User: A tyrosine on a helix marks the site where this nanobody is modelled against its target, a PadR family transcriptional regulator from the TACK group. How do the two meet?

Target: MIAMCGGKNCSHGGGCHGEERHICLKEVPVRGLLHLFILSLVKNGYVYGAEIYRALREKCGVEAPKALIYGLLRRMEHAGLIASSWDVEGGGPARRKYVISEEGLDYLKDSVENLRKAKGLIDILLTGNMGKQA

Starting nanobody: QVQLQESGGGLVQAGGSLRLSCAASGIILSSYFNAWYRQTPGKQRERIAIIYNSGTTRYVDSVKGRFTISRDDAKNTMYLQMNSLIPEDTAVYYCNLLSLGDVEGGNFWGRGTQVTVSS

The predicted pose of the binder on its target:
């Protein structure tokens, strides 16, 4: 469970602080990673907004409002990381289909490499043996 | 409170060089995608160079090999080095900062600086 946004709200009093665990994008220092999850999903064949939203929850354990995700998709398209077109191949209504761009592939590769370095640093921190022994 | 200050534009002869600067305050450039756009009269703004927050850089074909985008984090300033200028490079150049964070995104624009390349 990487990120969870439970039903409880920290604005409802002191019970939230120190006594319950809420794991969501705002409370974990993983801000700025959501678009990388989305980009990875698009690269791996999740090409409609509804699929991306569901996969974030079901495969990545990331819970975010639909409005945030659709806003990110638009901004990622404007940044050139993904492109969209109308898909009419199915028997239903046309849907906006996203595909990862060459820029998006390069950006994702570099970002993942940087994350691997950061994970190494996090592992050092979490193993706890960085202090001078007193 | 966010301010972008562009400089370095002007008139230059074909074959010449210019260096554009975009100094930022109220914001940390390395937290954003940093881009240069240009616009000629009657046309849409065109992104010509970008540094993603990963460090990846990309250029449109018309400027590859001639223009270089860079950033100095200590000065919180990004640059566009423009070499081998041609008259078709004449435009207003804008710096742009874009956030793809998971909270309300920021999208900030400079006021633009004119570059004119004479033949």
């Amino acid at each position: 469970m990487i990120a969870m946004c439970g039903g409880k709200n920290c604005s409802h009093g002191g019970g939230c602080h120190g006594e319950e665990r809420h794991i969501c994008l705002k409370e974990v220092p993983v801000r700025g990673l959501l678009h990388l999850f989305i980009l990875s999903l698009v690269k791996n064949g999740y090409v409609y907004g509804a699929e991306i939203y569901r996969a974030l929850r079901e495969k990545c354990g990331v819970e975010a409002p639909k409005a945030l995700i659709y806003g990110l998709l638009r901004r990622m398209e404007h940044a050139g990381l993904i492109a969209s077109s109308w898909d009419v191949e199915g028997g239903g209504p046309a849907r906006r289909k996203y595909v990862i761009s060459e820029e998006g592939l390069d950006y994702l590769k570099d970002s993942v490499e940087n994350l691997r370095k950061a994970k190494g640093l996090i592992d050092i921190l979490l193993t706890g043996n960085m202090g001078k022994q007193a | 409170q966010v301010q972008l200050q562009e400089s370095g534009g002007g008139l230059v002869q074909a074959g010449g060089s210019l260096r554009l600067s975009c100094a930022a305050s109220g914001i940390i450039l390395s937290s954003y995608f940093n881009a240069w756009y240009r616009q000629t009269p009657g046309k849409q703004r065109e992104r010509i160079a970008i540094i993603y927050n990963s460090g990846t850089t990309r250029y449109v074909d018309s400027v590859k090999g001639r223009f270089t985008i860079s950033r100095d984090d200590a000065k919180n300033t990004m640059y566009l080095q423009m070499n081998s200028l041609i008259p078709e490079d004449t435009a207003v150049y804008y710096c742009n900062l874009l956030s793809l964070g998971d909270v309300e995104g920021g999208n900030f624009w400079g006021r633009g600086t004119q570059v004119t390349v004479s033949s």

Expert: All structures and binding outcomes here are computer predictions, not measurements. That tyrosine, the target's Tyr107, is surrounded by the binder's Phe33 in CDR1 and Tyr52, Asn53 and Ser54 in CDR2. Nearby, binder Arg47 and Arg58 form salt bridges with target Glu103 and Asp106, while CDR3 reaches toward target Arg75.

User: What does Val103→Thr do in the binder's CDR3?

Expert: The valine only grazes target Arg31, Leu68 and Arg75. Predicted affinity is about the same. Threonine just brushes Leu68, so the position seems too loosely engaged for a hydroxyl to matter.

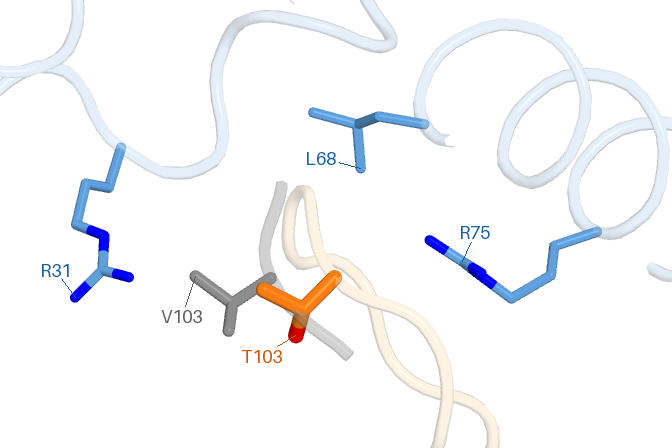
Val103→Thr, with the old side chain gray, the new one orange, and target Arg31, Leu68 and Arg75 blue. Dashes in these pictures mark polar contacts in a single prediction; the text goes by what most predictions agree on, which may be fewer bonds.

User: And a charge there, Val103→Glu?

Expert: Replacing the same lightly touching valine leaves predicted affinity essentially unchanged. The glutamate forms a salt bridge with target Arg31, which may only repay the cost of taking the charges out of water.

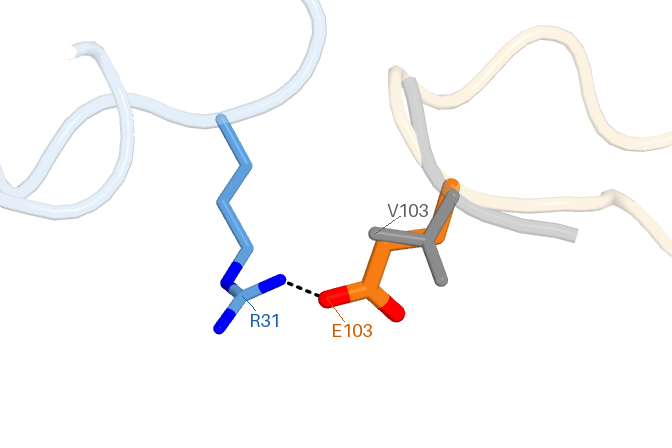
Val103→Glu beside target Arg31.

User: What about Arg58→Val in CDR2?

Expert: The arginine lies against target Glu103 and pairs with Asp106. The mutant is predicted to bind about as well as the start. Valine keeps the Glu103 contact without the salt bridge. Binder Arg47 and Tyr52 lose their bonds to Glu103 but gain contacts with target His78 and Ala79, respectively, perhaps compensating.

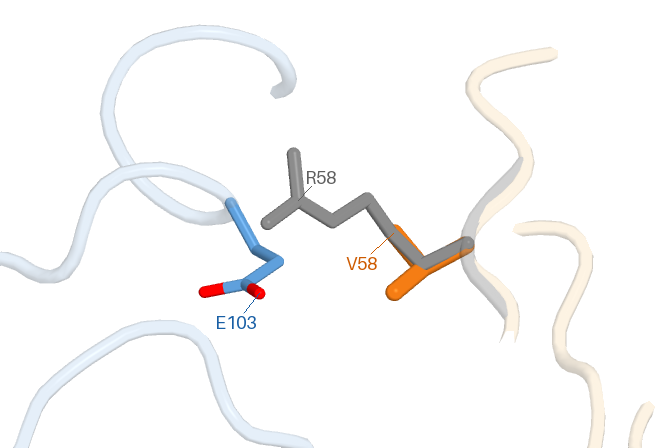
Arg58→Val near target Glu103, with the old binder laid onto the new pose.

User: How does Asp102→Ala in CDR3 fare?

Expert: The aspartate hardly reaches target Arg31. Computed affinity holds steady. Alanine has no consistent target contact, suggesting that the acid contributes little.

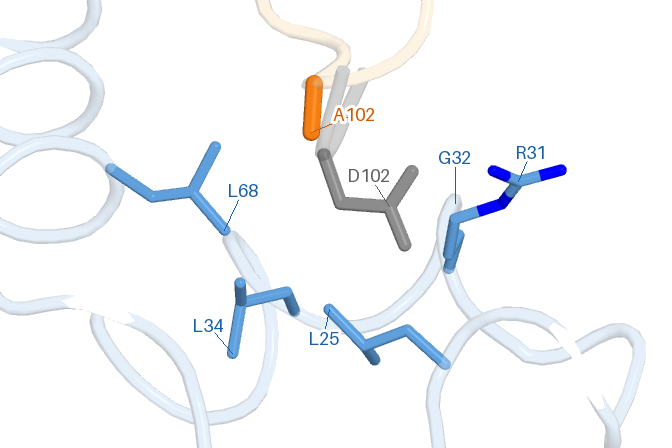
Asp102→Ala with target Leu25, Arg31, Gly32, Leu34 and Leu68.

User: And Asp102→Gly?

Expert: Removing that side chain, with its faint Arg31 contact, also leaves predicted affinity level. Glycine skims target Leu68 and Arg75. The position appears tolerant, and the start remains the best design so far.

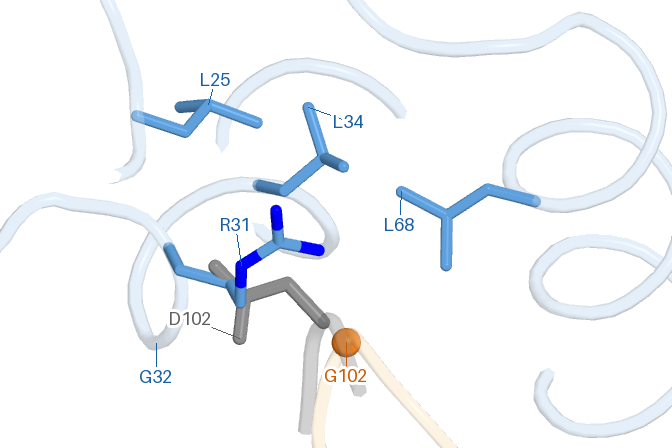
Asp102→Gly with target Leu25, Arg31, Gly32, Leu34 and Leu68.

User: What happens with Phe33→Met and Leu100→Asp together?

Expert: Phe33 rests on target Ala79, Leu81 and Tyr107, and Leu100 in CDR3 on His35, Arg75 and Met76. Predicted affinity is far lower. The binder cannot be placed reliably, so its new contacts are unknown. Losing a ring and putting a charge on a largely nonpolar patch could both hurt.

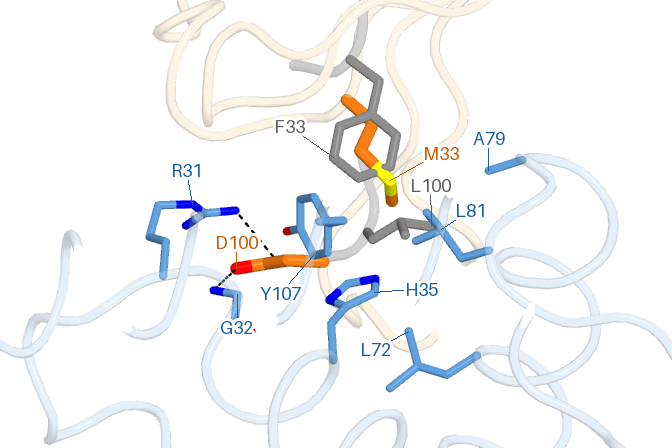
Phe33→Met and Leu100→Asp with target Arg31, Gly32, His35, Leu72, Ala79, Leu81 and Tyr107.

User: What about Phe33→Pro alone?

Expert: This removes the ring spanning target Ala79, Leu81 and Tyr107, and predicted affinity is lower. Proline reaches only Tyr107, the binder shifts, and its Tyr52 loses the hydrogen bond to target Glu103. The large ring probably helps seat the binder.

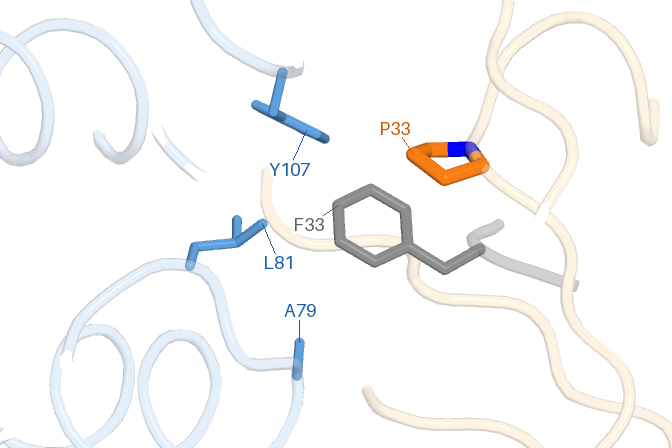
Phe33→Pro with target Ala79, Leu81 and Tyr107.

User: What does Ser54→Thr do in CDR2?

Expert: The serine touches target Tyr107 and Asp110, and its backbone hydrogen bonds to Asn114. Predicted affinity is higher, making this the best design so far. Threonine gives up the Asn114 bond but extends the packing to target Ser111, probably through its extra methyl group. The backbone of binder Ser99 also bonds to target Arg75.

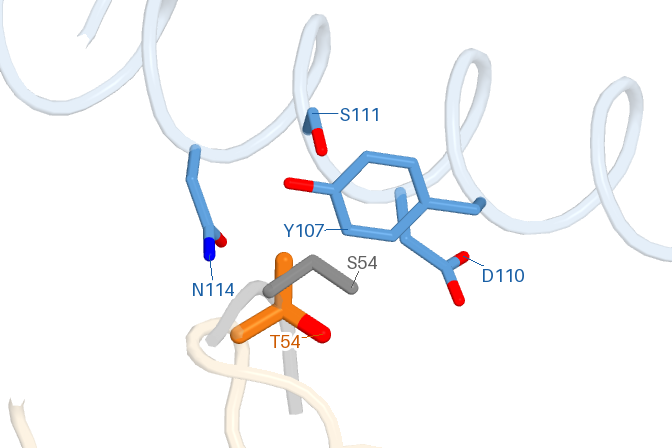
Ser54→Thr with target Tyr107, Asp110, Ser111 and Asn114.

User: From there, what about Thr54→Ser with Thr56→Arg?

Expert: Thr54 sits against target Tyr107, Asp110 and Ser111, while Thr56 hydrogen bonds to Asp110. The pair lowers predicted affinity. Arginine meets target Asp106 and forms a salt bridge with Asp110, but serine only grazes Asp110 and Asn114. Undoing the previous gain plausibly contributes, though the arginine's own effect is unclear.

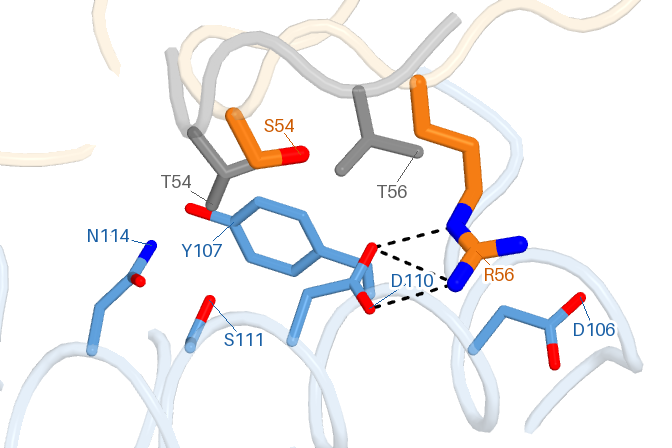
Thr54→Ser and Thr56→Arg with target Asp106, Tyr107, Asp110, Ser111 and Asn114.

User: And Tyr52→Phe, in the same loop?

Expert: The tyrosine lies against target Glu103 and Tyr107 and hydrogen bonds to Glu103. Modelled affinity drops. Phenylalanine contacts target Leu81 and Tyr107 but has no hydroxyl for the glutamate, which suggests that the bond matters.

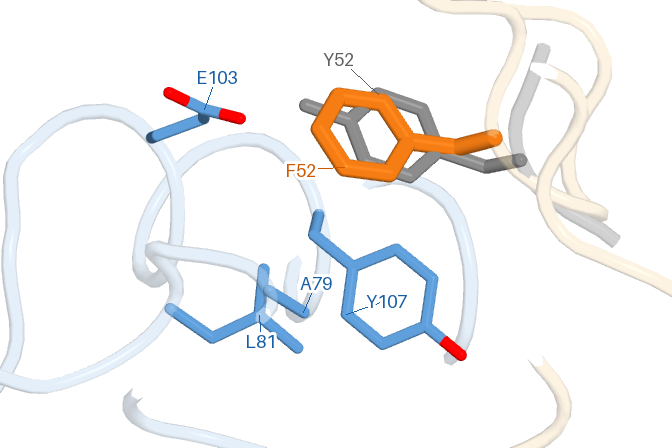
Tyr52→Phe with target Ala79, Leu81, Glu103 and Tyr107.

User: How does Gly105→Leu in CDR3 fare?

Expert: The glycine lightly touches target Arg75. This mutant has lower predicted affinity. Leucine reaches target Leu68, but binder Tyr52 and Thr54 lose packing against target Glu103 and Ser111. A side chain here may reshape the loop and disturb the fit elsewhere.

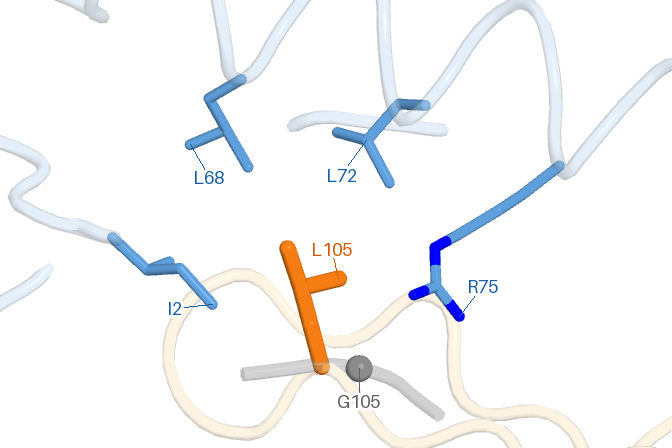
Gly105→Leu with target Ile2, Leu68, Leu72 and Arg75.

User: What about Asn107→Gln in CDR3?

Expert: The asparagine just brushes target His78. Predicted affinity is much lower. Glutamine both rests on His78 and hydrogen bonds to it, while binder Tyr52 loses packing against target Glu103. These contacts do not explain so large a drop.

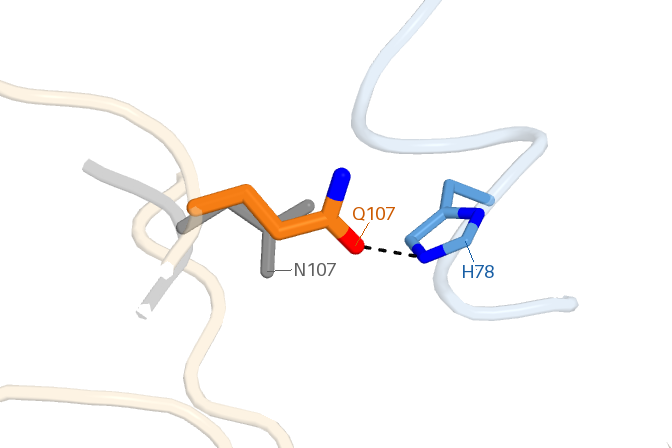
Asn107→Gln beside target His78.

User: What does Ser99→Asp do in CDR3?

Expert: The serine bonds to target Arg75 through its backbone. Predicted affinity rises, so Asp99 joins Thr54 in the best design so far. Aspartate keeps that bond and adds a salt bridge with target Arg31. The backbones of binder Ser31 and Asp102 now bond to target Arg31 and Arg75, respectively, and binder Leu100 reaches target Leu72. An acid near these arginines probably steadies the loop.

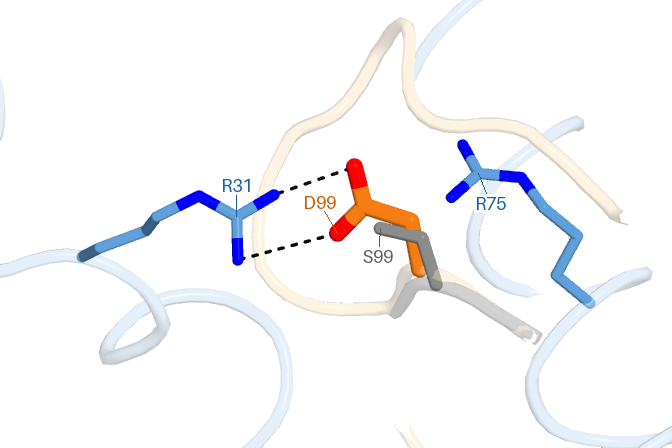
Ser99→Asp with target Arg31 and Arg75.

User: And Thr56→Asp with Glu104→Leu?

Expert: Thr56 hydrogen bonds to target Asp110, and Glu104 in CDR3 leans on target Leu68. Computed affinity falls sharply. Asp56 sits close to the like-charged Asp110, Leu104 finds no stable contact, and binder Arg47 and Tyr52 lose their bonds to target Glu103. Repulsion is a plausible cause, but the two mutations cannot be separated.

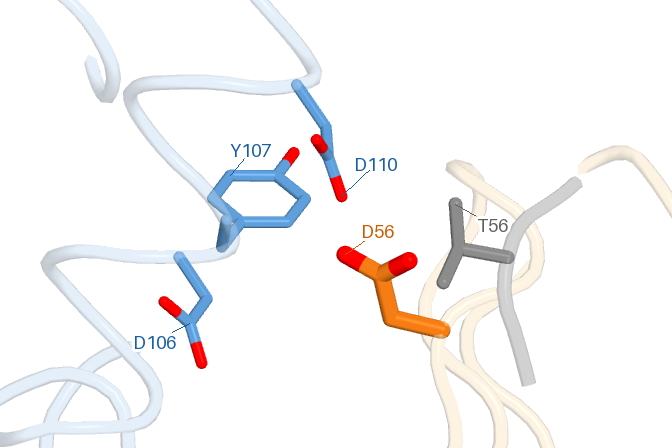
Thr56→Asp with target Asp106, Tyr107 and Asp110.

User: What about Glu104→Tyr by itself?

Expert: Replacing the glutamate that leans on target Leu68 makes little difference to predicted affinity, and the mutation is not kept. Tyrosine leans on the same leucine, so that contact apparently needs no charge.

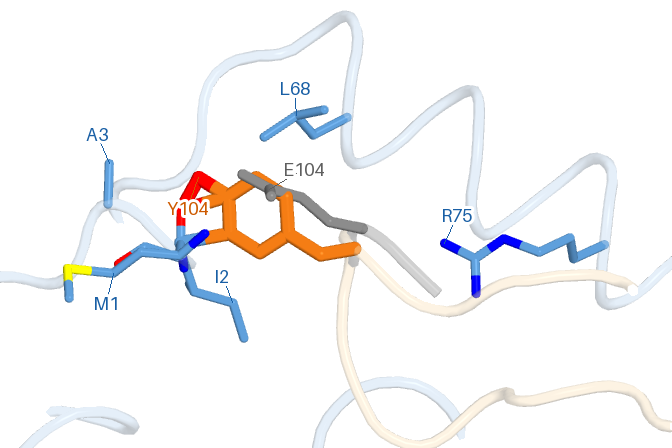
Glu104→Tyr with target Met1, Ile2, Ala3, Leu68 and Arg75.

User: How does Gly105→Glu fare?

Expert: The glycine sits at the edge of target Arg75. Affinity is predicted to be far lower. Glutamate finds no lasting partner, and binder Ser31, Tyr52 and Thr54 lose contacts with target Arg31, Glu103 and Ser111. Since leucine also does poorly, the loop may need glycine's small size or backbone freedom.

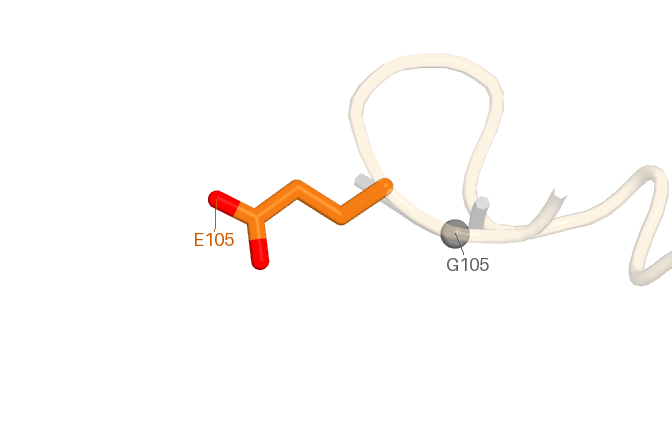
Gly105→Glu, with the old binder laid onto the new pose and no target residue near enough to draw.

User: And Gly101→Asn in CDR3?

Expert: This glycine skims target Arg31 and Gly32. The mutation lowers predicted affinity. Asparagine adds only a faint touch on target His35, and binder Ser31 loses its backbone bond to target Arg31. There may be little room for a side chain.

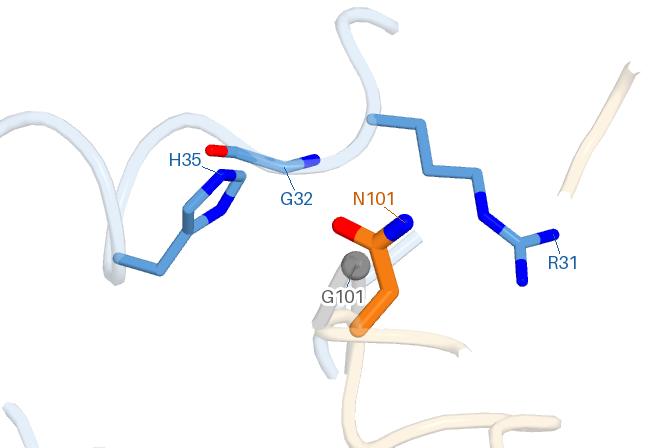
Gly101→Asn with target Arg31, Gly32 and His35.

User: What happens with Thr56→Val and Leu98→Val?

Expert: Thr56 hydrogen bonds to target Asp110, while Leu98 in CDR3 covers target Arg75, His78 and Ala79. Predicted affinity is higher, and both mutations are kept. Val56 only grazes Asp110, Val98 retains Arg75 and His78, and binder Thr54 loses packing against target Asp110 and Ser111. However, His78 gains a hydrogen bond from binder Asn96 and packing from binder Asn107 and Trp109. The shorter Val98 may let them approach, though neither mutation can be credited alone.

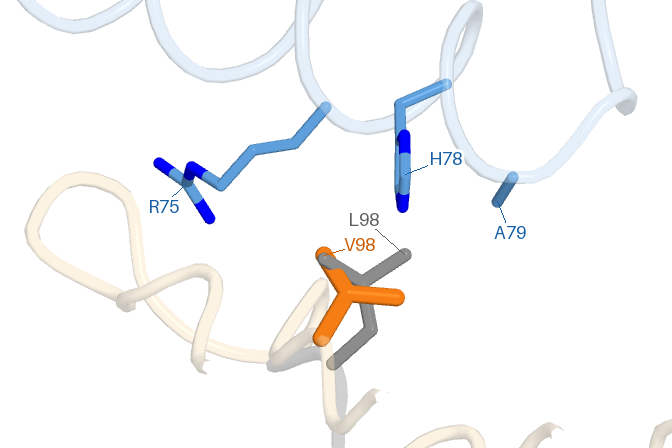
Leu98→Val with target Arg75, His78 and Ala79.

User: Which design is best overall?

Expert: It carries Ser54→Thr, Thr56→Val, Leu98→Val and Ser99→Asp. Its predicted affinity is far higher than the start's, and its interface is modelled with confidence.

Final nanobody: QVQLQESGGGLVQAGGSLRLSCAASGIILSSYFNAWYRQTPGKQRERIAIIYNTGVTRYVDSVKGRFTISRDDAKNTMYLQMNSLIPEDTAVYYCNLVDLGDVEGGNFWGRGTQVTVSS

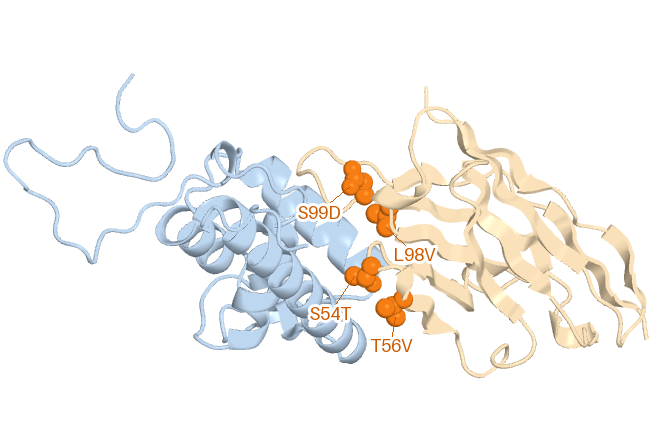
The final complex, with the target pale blue, the binder pale orange, and side chains that differ from the start as orange spheres.

User: What does this target want from a binder?

Expert: Around target Tyr107, the predictions favor an aromatic ring at binder position 33, threonine at 54, and tyrosine at 52, whose hydroxyl joins binder Arg47 in holding target Glu103. In CDR3, they favor an acid at 99 facing target Arg31. The best design also rests nonpolar Leu100 on target His35, Leu72 and Met76, offers backbone hydrogen bonds to Arg75, and surrounds His78. Valines at binder positions 56 and 98 are favored as a pair.

The predictions argue against replacing binder Gly101 or Gly105, lengthening Asn107 and, less certainly, putting acids at 56 or 100. Binder positions 58, 102 and 103 tolerate the substitutions tried, as 104 does tyrosine. A new salt bridge or hydrogen bond does not by itself raise predicted affinity, so each is best judged alongside what happens to the rest of the interface.